Nanobody mutations against a bacterial RiboL-PSP-HEPN domain protein

The target is a RiboL-PSP-HEPN domain-containing protein from Bacillota, and the binder is a nanobody of 120 residues. Both are numbered sequentially along the chains shown here.

Target sequence: MNDDEKRVLEDCNLEIQRIKNWINNNKLDSNVKFLVSYAVIKASGSIELVFKSMINTFLSQNCIDETKVFLTKNIIDNSANPSPGNIEKHLEQFDGRRKEKFSNLLKDSQDKGNLKSLVALRNDIAHGRTINSSINIVESYFKSGKKILETLEVVINDSADIL

Starting nanobody: QVQLQESGGGLVQPGGSLRLSCAASGSISNIVAMGWYRQTPGNQRELVATIIIGGVTLYADSLKGRFTISRENAENTVYLQMNSLKPEDTAIYYCKYEVLYPSGRLAEYWGQGTQVTVSS

Computed backbone of the complex, before any changes:
């Protein structure tokens, strides 16, 4: 991951810690549900931004500027949630072998299930539904999302060393 | 397309006050956060304050009690009241809006920044 991608994830981690501190000082406040909803939105959005950036950065190596603009518009600016299935679809679009390795590394993992749950919570919020998750569960889902991004990094960097 | 315009920056003496405002143009629905960030030369932008859905405010610990974020609900405008200003508060201040689209995409919109200078 490049420095900008690392900053996005650290900024999200810091925001989650600020929200946890606020909730710990205001445990019965009716606004707790809004803070948890915001944490879900921020966590899912941060993982989405980073996975798209990682793929875009990889595909933009050694290409002309017109291709970089095309990739930005089609990857970065595209609407895609960070579900494990959507990350797999993005990999498959340019390398079926990388997609299979990513899928196999995540097979039966708790982190895969946790990231799916984070995306499901974000979808509920985007459709106007209230969620009942704790901030600690949202933090756990975010940590799983980060581990999946580490797996993606391994898979992206892999072909030169393994083949 | 959302466009943000900051105003209210300028030169002020230590101990003085400024009120920053940020107005959004264009049609916006589902704003989930409005906030203020600041940046000094050679450093990353840092959070000053944010107001999130439900009206909850979060502040950087170092600014405790001196700055107040507020919003104008009807006009998508966010304010930063800055009191007891110190030379250390000299920075470019940026507003940011976060919008959640029905697709689930979180979009961030940034203003161009307004300079705040605190010196005698």
């Amino acid at each position: 991951m490049n420095d900008d991608e690392k900053r996005v994830l650290e900024d999200c981690n810091l925001e989650i810690q600020r929200i946890k501190n606020w909730i710990n000082n205001n445990k019965l406040d009716s606004n707790v549900k809004f803070l948890v909803s915001y944490a879900v939105i921020k966590a899912s959005g941060s993982i989405e931004l980073v996975f798209k950036s990682m793929i875009n950065t990889f595909l933009s190596q050694n290409c002309i500027d017109e291709t970089k603009v095309f990739l930005t518009k089609n990857i970065i600016d595209n609407s895609a949630n960070p579900s494990p299935g959507n990350i797999e679809k993005h990999l498959e679009q340019f390398d079926g072998r990388r997609k299979e390795k990513f899928s196999n590394l995540l097979k039966d993992s708790q982190d895969k299930g946790n990231l799916k749950s984070l995306v499901a919570l974000r979808n509920d919020i985007a459709h106007g539904r209230t969620i009942n998750s704790s901030i600690n569960i949202v933090e756990s889902y975010f940590k799983s999302g980060k581990k999946i991004l580490e797996t993606l990094e391994v898979v992206i960097n892999d072909s030169a060393d393994i083949l | 397309q959302v466009q943000l315009q900051e105003s209210g920056g300028g030169l002020v003496q230590p101990g003085g006050s400024l009120r920053l405002s940020c107005a959004a143009s264009g049609s916006i629905s589902n704003i989930v956060a409005m906030g203020w960030y600041r940046q000094t030369p050679g450093n990353q932008r840092e959070l000053v304050a944010t107001i999130i859905i439900g009206g909850v405010t979060l502040y950087a610990d170092s600014l405790k009690g001196r700055f107040t974020i507020s919003r104008e609900n009807a006009e998508n405008t966010v304010y930063l009241q800055m009191n007891s200003l110190k030379p250390e508060d000299t920075a470019i201040y940026y507003c940011k809006y976060e919008v959640l689209y029905p697709s689930g995409r979180l979009a961030e919109y940034w203003g161009q920044g307004t300079q705040v200078t605190v010196s005698s």

The site on the target is mostly helical. A greasy patch of W22, F34, L35, Y38 and I41 is ringed by charge: basic R7, R18, K42 and R122, acidic E15, E48 and D77. In the starting model, the binder's CDR2 residues I52, V56 and L58 cover W22, L35 and their neighbors. Its CDR3 lays L100 and L106 on I41, while E98 and E108 form salt bridges with K42. Structures and binding effects alike are computed estimates, and no experiment has tested them.

Each trial changes the template, the best design so far.

Trial 1. L58K/L100T/L106A, compared with the template, is predicted to reduce affinity for the target greatly. The template stays. In it, L58 packs against W22 and L35, L100 against I41 and A126, and L106 against I41 and K42. The variant's pose is too uncertain to read new contacts from. A likely reason is that charged, polar or very small side chains are poor replacements for three leucines on a greasy surface.

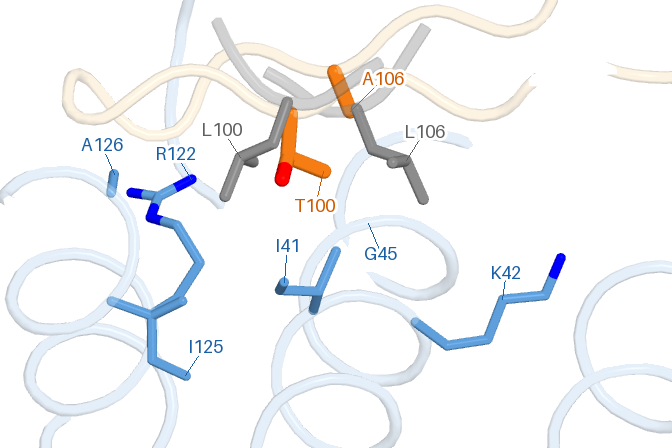
L100T and L106A, with the old side chains in gray, the new ones in orange and target residues I41, K42, G45, R122, I125 and A126 in blue, the variant laid onto the earlier pose. The close-ups each come from a single predicted structure, whose polar contacts are dashed; some don't hold up in repeat predictions, and the text doesn't count them.

Trial 2. It is through G54Y/V56L/R105L that the binder is modified, and its predicted affinity for the target falls sharply. The template is kept. Y54 gains packing on F34, but L56 keeps only N31 and L35 of V56's contacts, losing W22. L105 touches the target as lightly as R105 did. Elsewhere, L58 comes off L35 and L100 off A126. Perhaps the larger side chains in CDR2 disturb packing that already fits, though the three mutations cannot be separated.

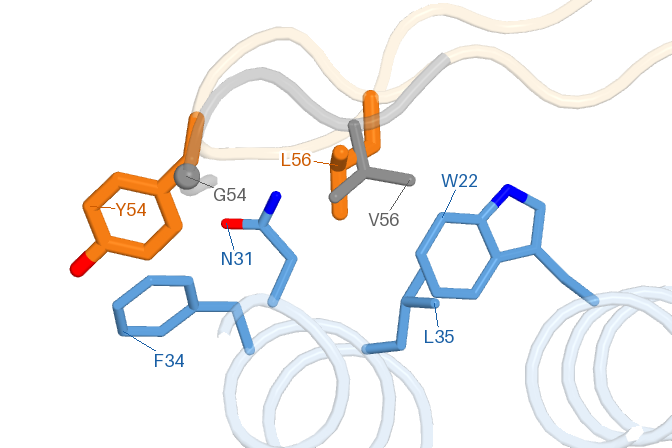
G54Y and V56L beside target residues W22, N31, F34 and L35.

Trial 3. Logged Y59R. Predicted affinity for the target: maintained, so the template does not change. Both the tyrosine and the arginine only graze the target's R18. Arginine puts a second positive charge near that residue, but the contact is probably too slight for this to matter.

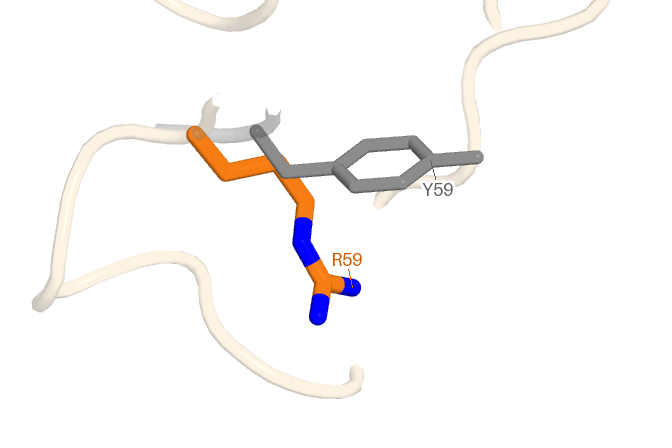
Y59R, with no target residue close enough to be drawn.

Trial 4. Predicted binding affinity following G54D/L58F/R105I turns out lower, and the template stands. F58 packs on R18 and I19 instead of L58's partners, W22 and L35. D54 still brushes N31 but no longer F34, and I105 has no lasting contact. Phenylalanine may be too bulky for the place leucine occupies, but the other two mutations could share the blame.

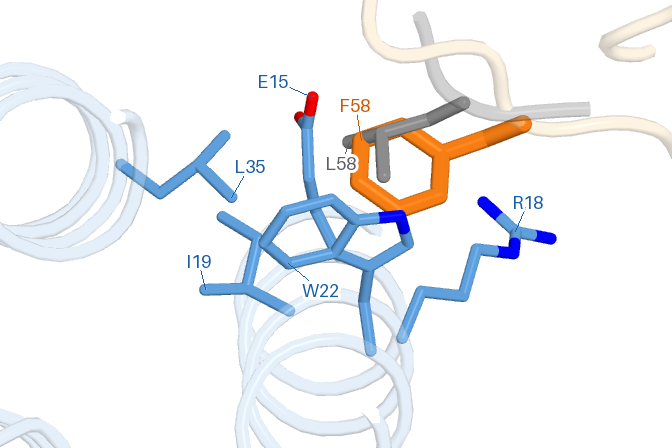
L58F beside target residues E15, R18, I19, W22 and L35.

Trial 5. L58V, compared with the template, is predicted to reduce affinity for the target greatly, and it is not carried forward. This time position 58 changes alone. V58 loses the packing on W22 and L35 and only grazes R18. Valine is also greasy, so the likely problem is size: its shorter side chain fills less space.

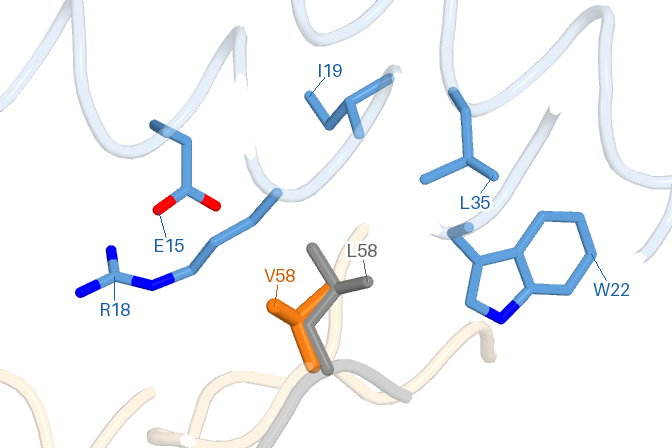
L58V beside target residues E15, R18, I19, W22 and L35.

Trial 6. It is through G104W that the binder is modified, and its predicted affinity for the target rises. W104 joins the template. G104 offered only a backbone hydrogen bond to R122; W104 packs on I41, R122, I125 and A126. E108 also gains a salt bridge with R7, although L58 loses L35 and E98 now sits near the like-charged E15. The broad aromatic side chain plausibly adds greasy contact where glycine had none to give.

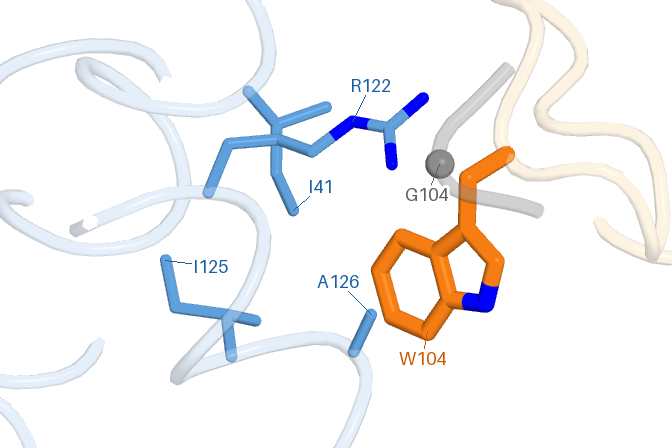
G104W beside target residues I41, R122, I125 and A126.

Trial 7. Logged W104M/R105K/L106T. Predicted affinity for the target: much worsened, so the template keeps W104. The whole pose shifts. M104 packs on N81 and makes a backbone hydrogen bond to R122, but W104's greasy contacts are gone. T106 only skims I41 and G45, where L106 packed on K42 and G45. K105 touches the target lightly, as R105 did, and E108 loses its salt bridge with R7. Smaller side chains at 104 and 106 probably cover less of the surface.

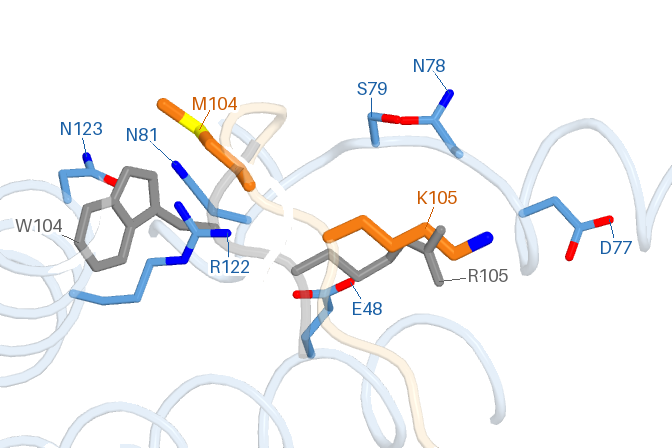
W104M and R105K beside target residues E48, D77, N78, S79, N81, R122 and N123, with the old binder laid onto the new pose.

Trial 8. Predicted binding affinity following I52V/V56L/Y59K turns out lower, and the template stays. V52 holds on to Y38 but loses F34, as might be expected of a slightly smaller side chain. L56 keeps V56's packing on W22, N31 and L35, and K59 grazes R18 just as Y59 did. These modest changes do not fully explain the drop.

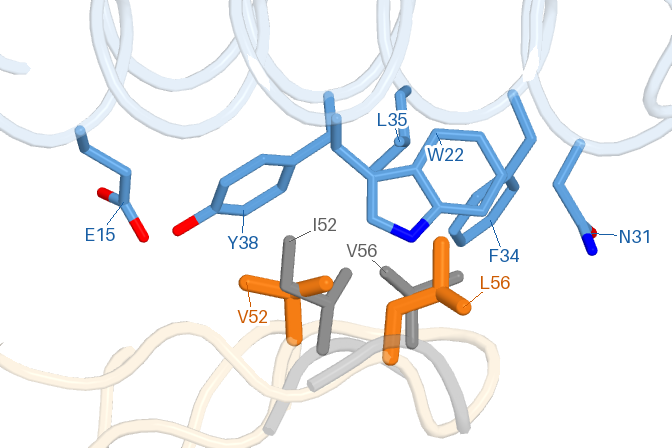
I52V and V56L beside target residues E15, W22, N31, F34, L35 and Y38.

Trial 9. L106F, compared with the template, is predicted to enhance affinity for the target. F106 is carried forward alongside W104. L106 packed on K42 and G45; F106 packs on I41, G45 and L49, and its backbone hydrogen-bonds to E48. W104 gives up I41 and I125 but gains a backbone hydrogen bond to R122. The larger aromatic ring probably covers more of the greasy surface around I41 and L49.

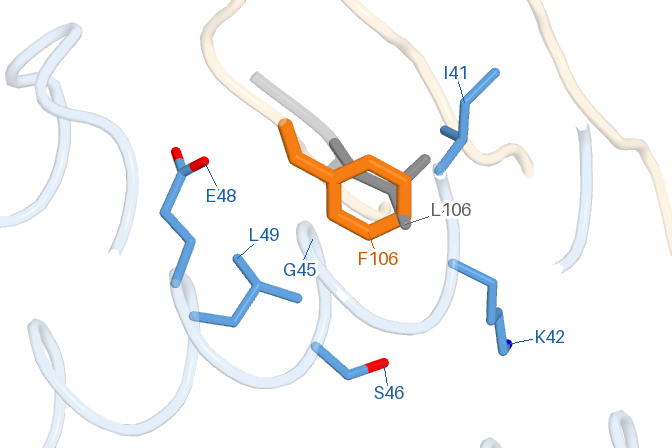
L106F beside target residues I41, K42, G45, S46, E48 and L49.

Trial 10. It is through R105S that the binder is modified, and its predicted affinity for the target holds steady. The template keeps R105, which packs on D77 and forms a salt bridge with it. S105 has no charge to do so and makes only light contacts with E48, K52, N78 and S79. The backbone of S103 gains a hydrogen bond to S79, which may help offset the loss.

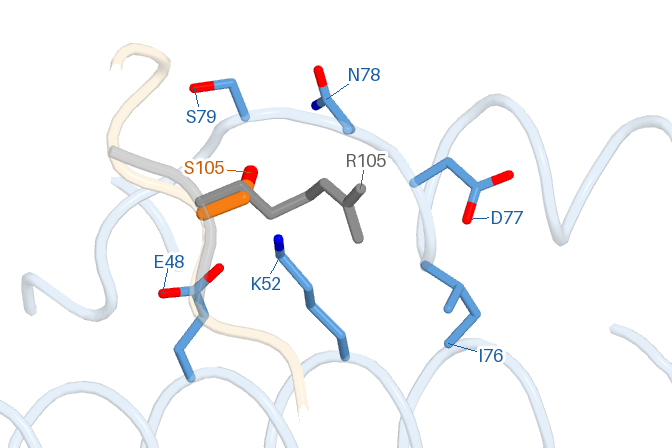
R105S beside target residues E48, K52, I76, D77, N78 and S79.

Trial 11. Logged N30G/P102K/W104G. Predicted affinity for the target: improved. All three mutations enter the template, returning position 104 to its starting glycine while F106 remains. G104 keeps the backbone hydrogen bond to R122 but loses W104's packing on R122 and A126. Positions 30 and 102 have no lasting contact before or after. The contacts therefore do not explain the gain, and no single mutation can be credited.

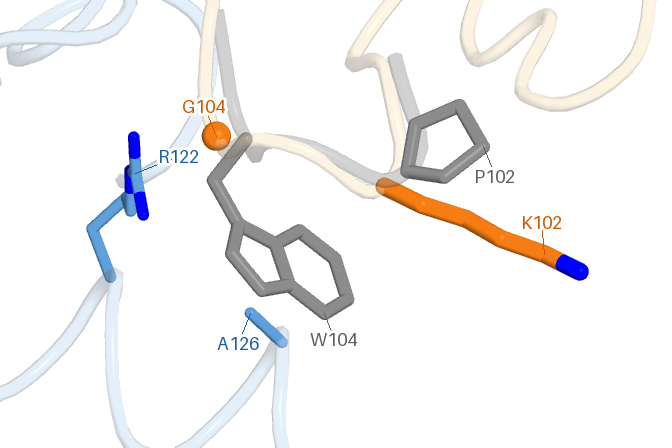
P102K and W104G beside target residues R122 and A126.

Trial 12. Predicted binding affinity following I52V/I53M/L100F turns out unchanged, and the template stays. V52 keeps I52's packing on L35 and Y38, while M53 loses I53's light touches on F34, S37 and Y38. F100 extends L100's contact with I41 to R122, I125 and A126. Yet V56 loses F34 and L58 trades L35 for E15, so the gains and losses may simply balance.

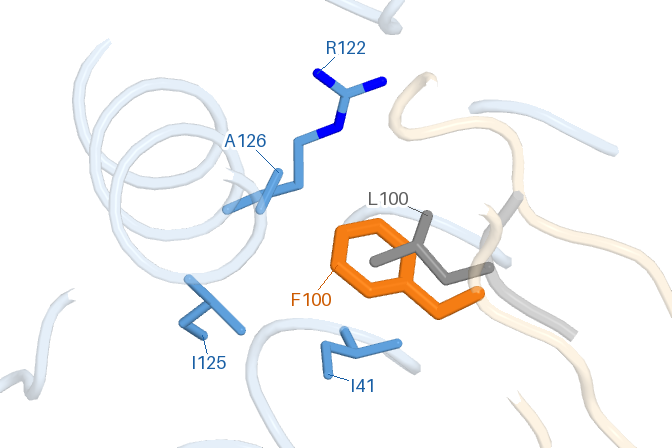
L100F beside target residues I41, R122, I125 and A126.

Trial 13. F106L, compared with the template, is predicted to reduce affinity for the target greatly. F106 stays. L106 still packs on I41 and G45 but loses L49 and the backbone hydrogen bond to E48. E108 gains a salt bridge with K42, and R105 no longer packs on D77. With only this position changed, the likely cause is the smaller, non-aromatic side chain.

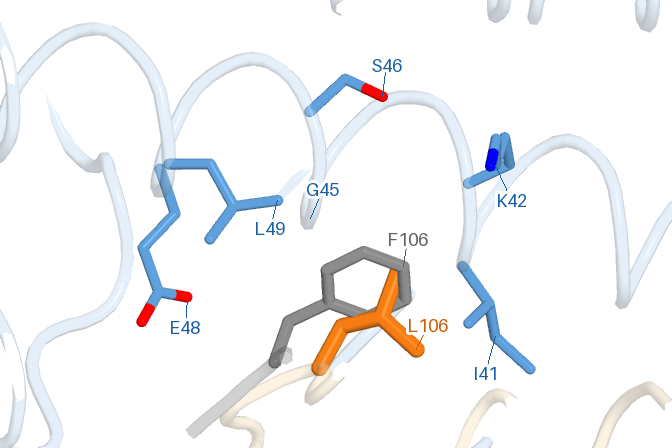
F106L beside target residues I41, K42, G45, S46, E48 and L49.

Trial 14. It is through A33N/F106D/E108Y that the binder is modified, and its predicted affinity for the target falls sharply. The template is unchanged. N33 still packs on Y38, as A33 did. D106 forms a salt bridge with R122 but sits near the like-charged E48 and loses F106's packing on I41, G45 and L49. Y108 keeps L49 but not E108's salt bridge with R7. Putting a charge in place of a greasy ring is a plausible cause, though not an isolated one.

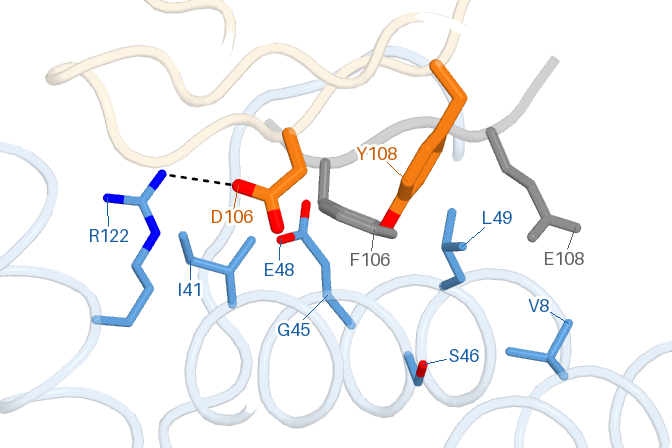
F106D and E108Y beside target residues V8, I41, G45, S46, E48, L49 and R122.

Trial 15. Logged I53Q/V56I/F106L. Predicted affinity for the target: much worsened, and the template stays. I56 keeps all of V56's packing on W22, N31, F34 and L35, and Q53 brushes F34 alone. L106 packs only on G45, without F106's hold on I41, L49 and E48. The loss of the aromatic ring is the likeliest cause, since F106L by itself brought a similarly large predicted drop.

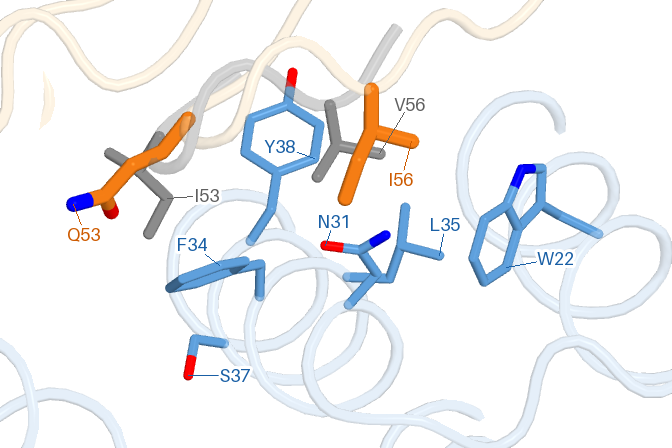
I53Q and V56I beside target residues W22, N31, F34, L35, S37 and Y38.

Trial 16. Predicted binding affinity following G54S turns out unchanged, so G54 remains. S54 packs on F34, which G54 only brushed, and I52 gains F34 too. V56 loses that same residue, so the contacts may be redistributed more than increased.

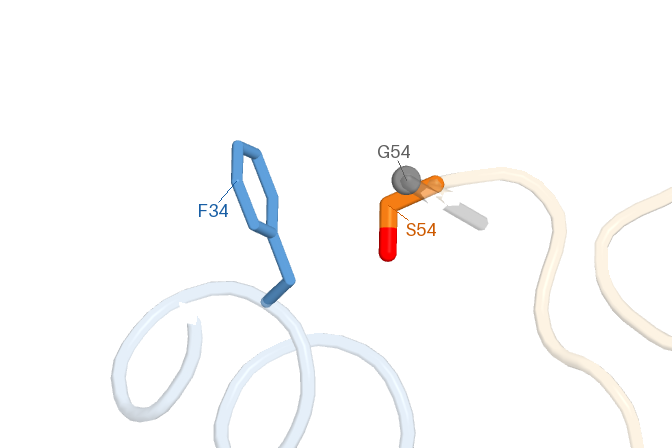
G54S beside target residue F34.

The best design overall is the one from trial 11. It differs from the start by N30G, P102K and L106F, and its predicted affinity is far higher.

Final nanobody: QVQLQESGGGLVQPGGSLRLSCAASGSISGIVAMGWYRQTPGNQRELVATIIIGGVTLYADSLKGRFTISRENAENTVYLQMNSLKPEDTAIYYCKYEVLYKSGRFAEYWGQGTQVTVSS

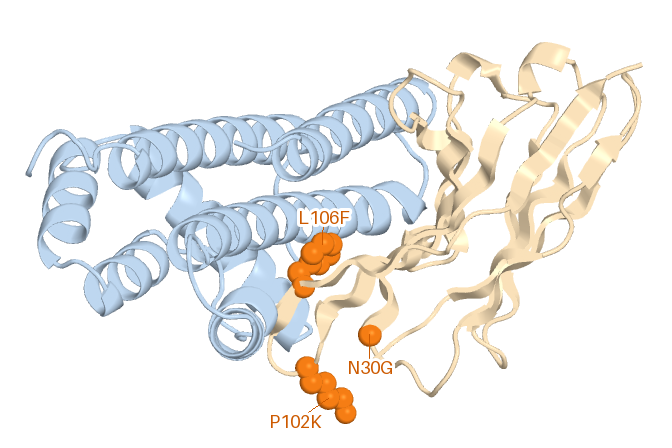
The whole final complex, with the target in pale blue, the binder in pale orange and the side chains that differ from the start as orange spheres.

What this target wants, as far as the predictions go, is a greasy core with charges matched around it. Position 106 favors phenylalanine against I41, G45 and L49. Leucine is predicted to be weaker there, and alanine, threonine and aspartate appear only in losing combinations. Position 58 favors leucine against W22 and L35: valine alone is predicted to be much worse, while phenylalanine and lysine fail in company.

V56 packs well in the same region; leucine and isoleucine can keep much of that contact, but were tried only within losing sets. Position 52 suits isoleucine, with valine tolerated in one combination and not in another. L100 serves against I41, and phenylalanine there is neutral in a combination.

At 104, tryptophan is predicted to help while leucine sits at 106, yet glycine returns in a winning set once phenylalanine is there. Acidic E98 and E108 suit basic K42 and R7, though neither was tested alone. R105 can pair with D77, but serine is predicted to do about as well. Positions 54 and 59 tolerate serine and arginine respectively. The main things to avoid are shrinking the side chain at 58 or 106, and placing an acid at 106 near E48.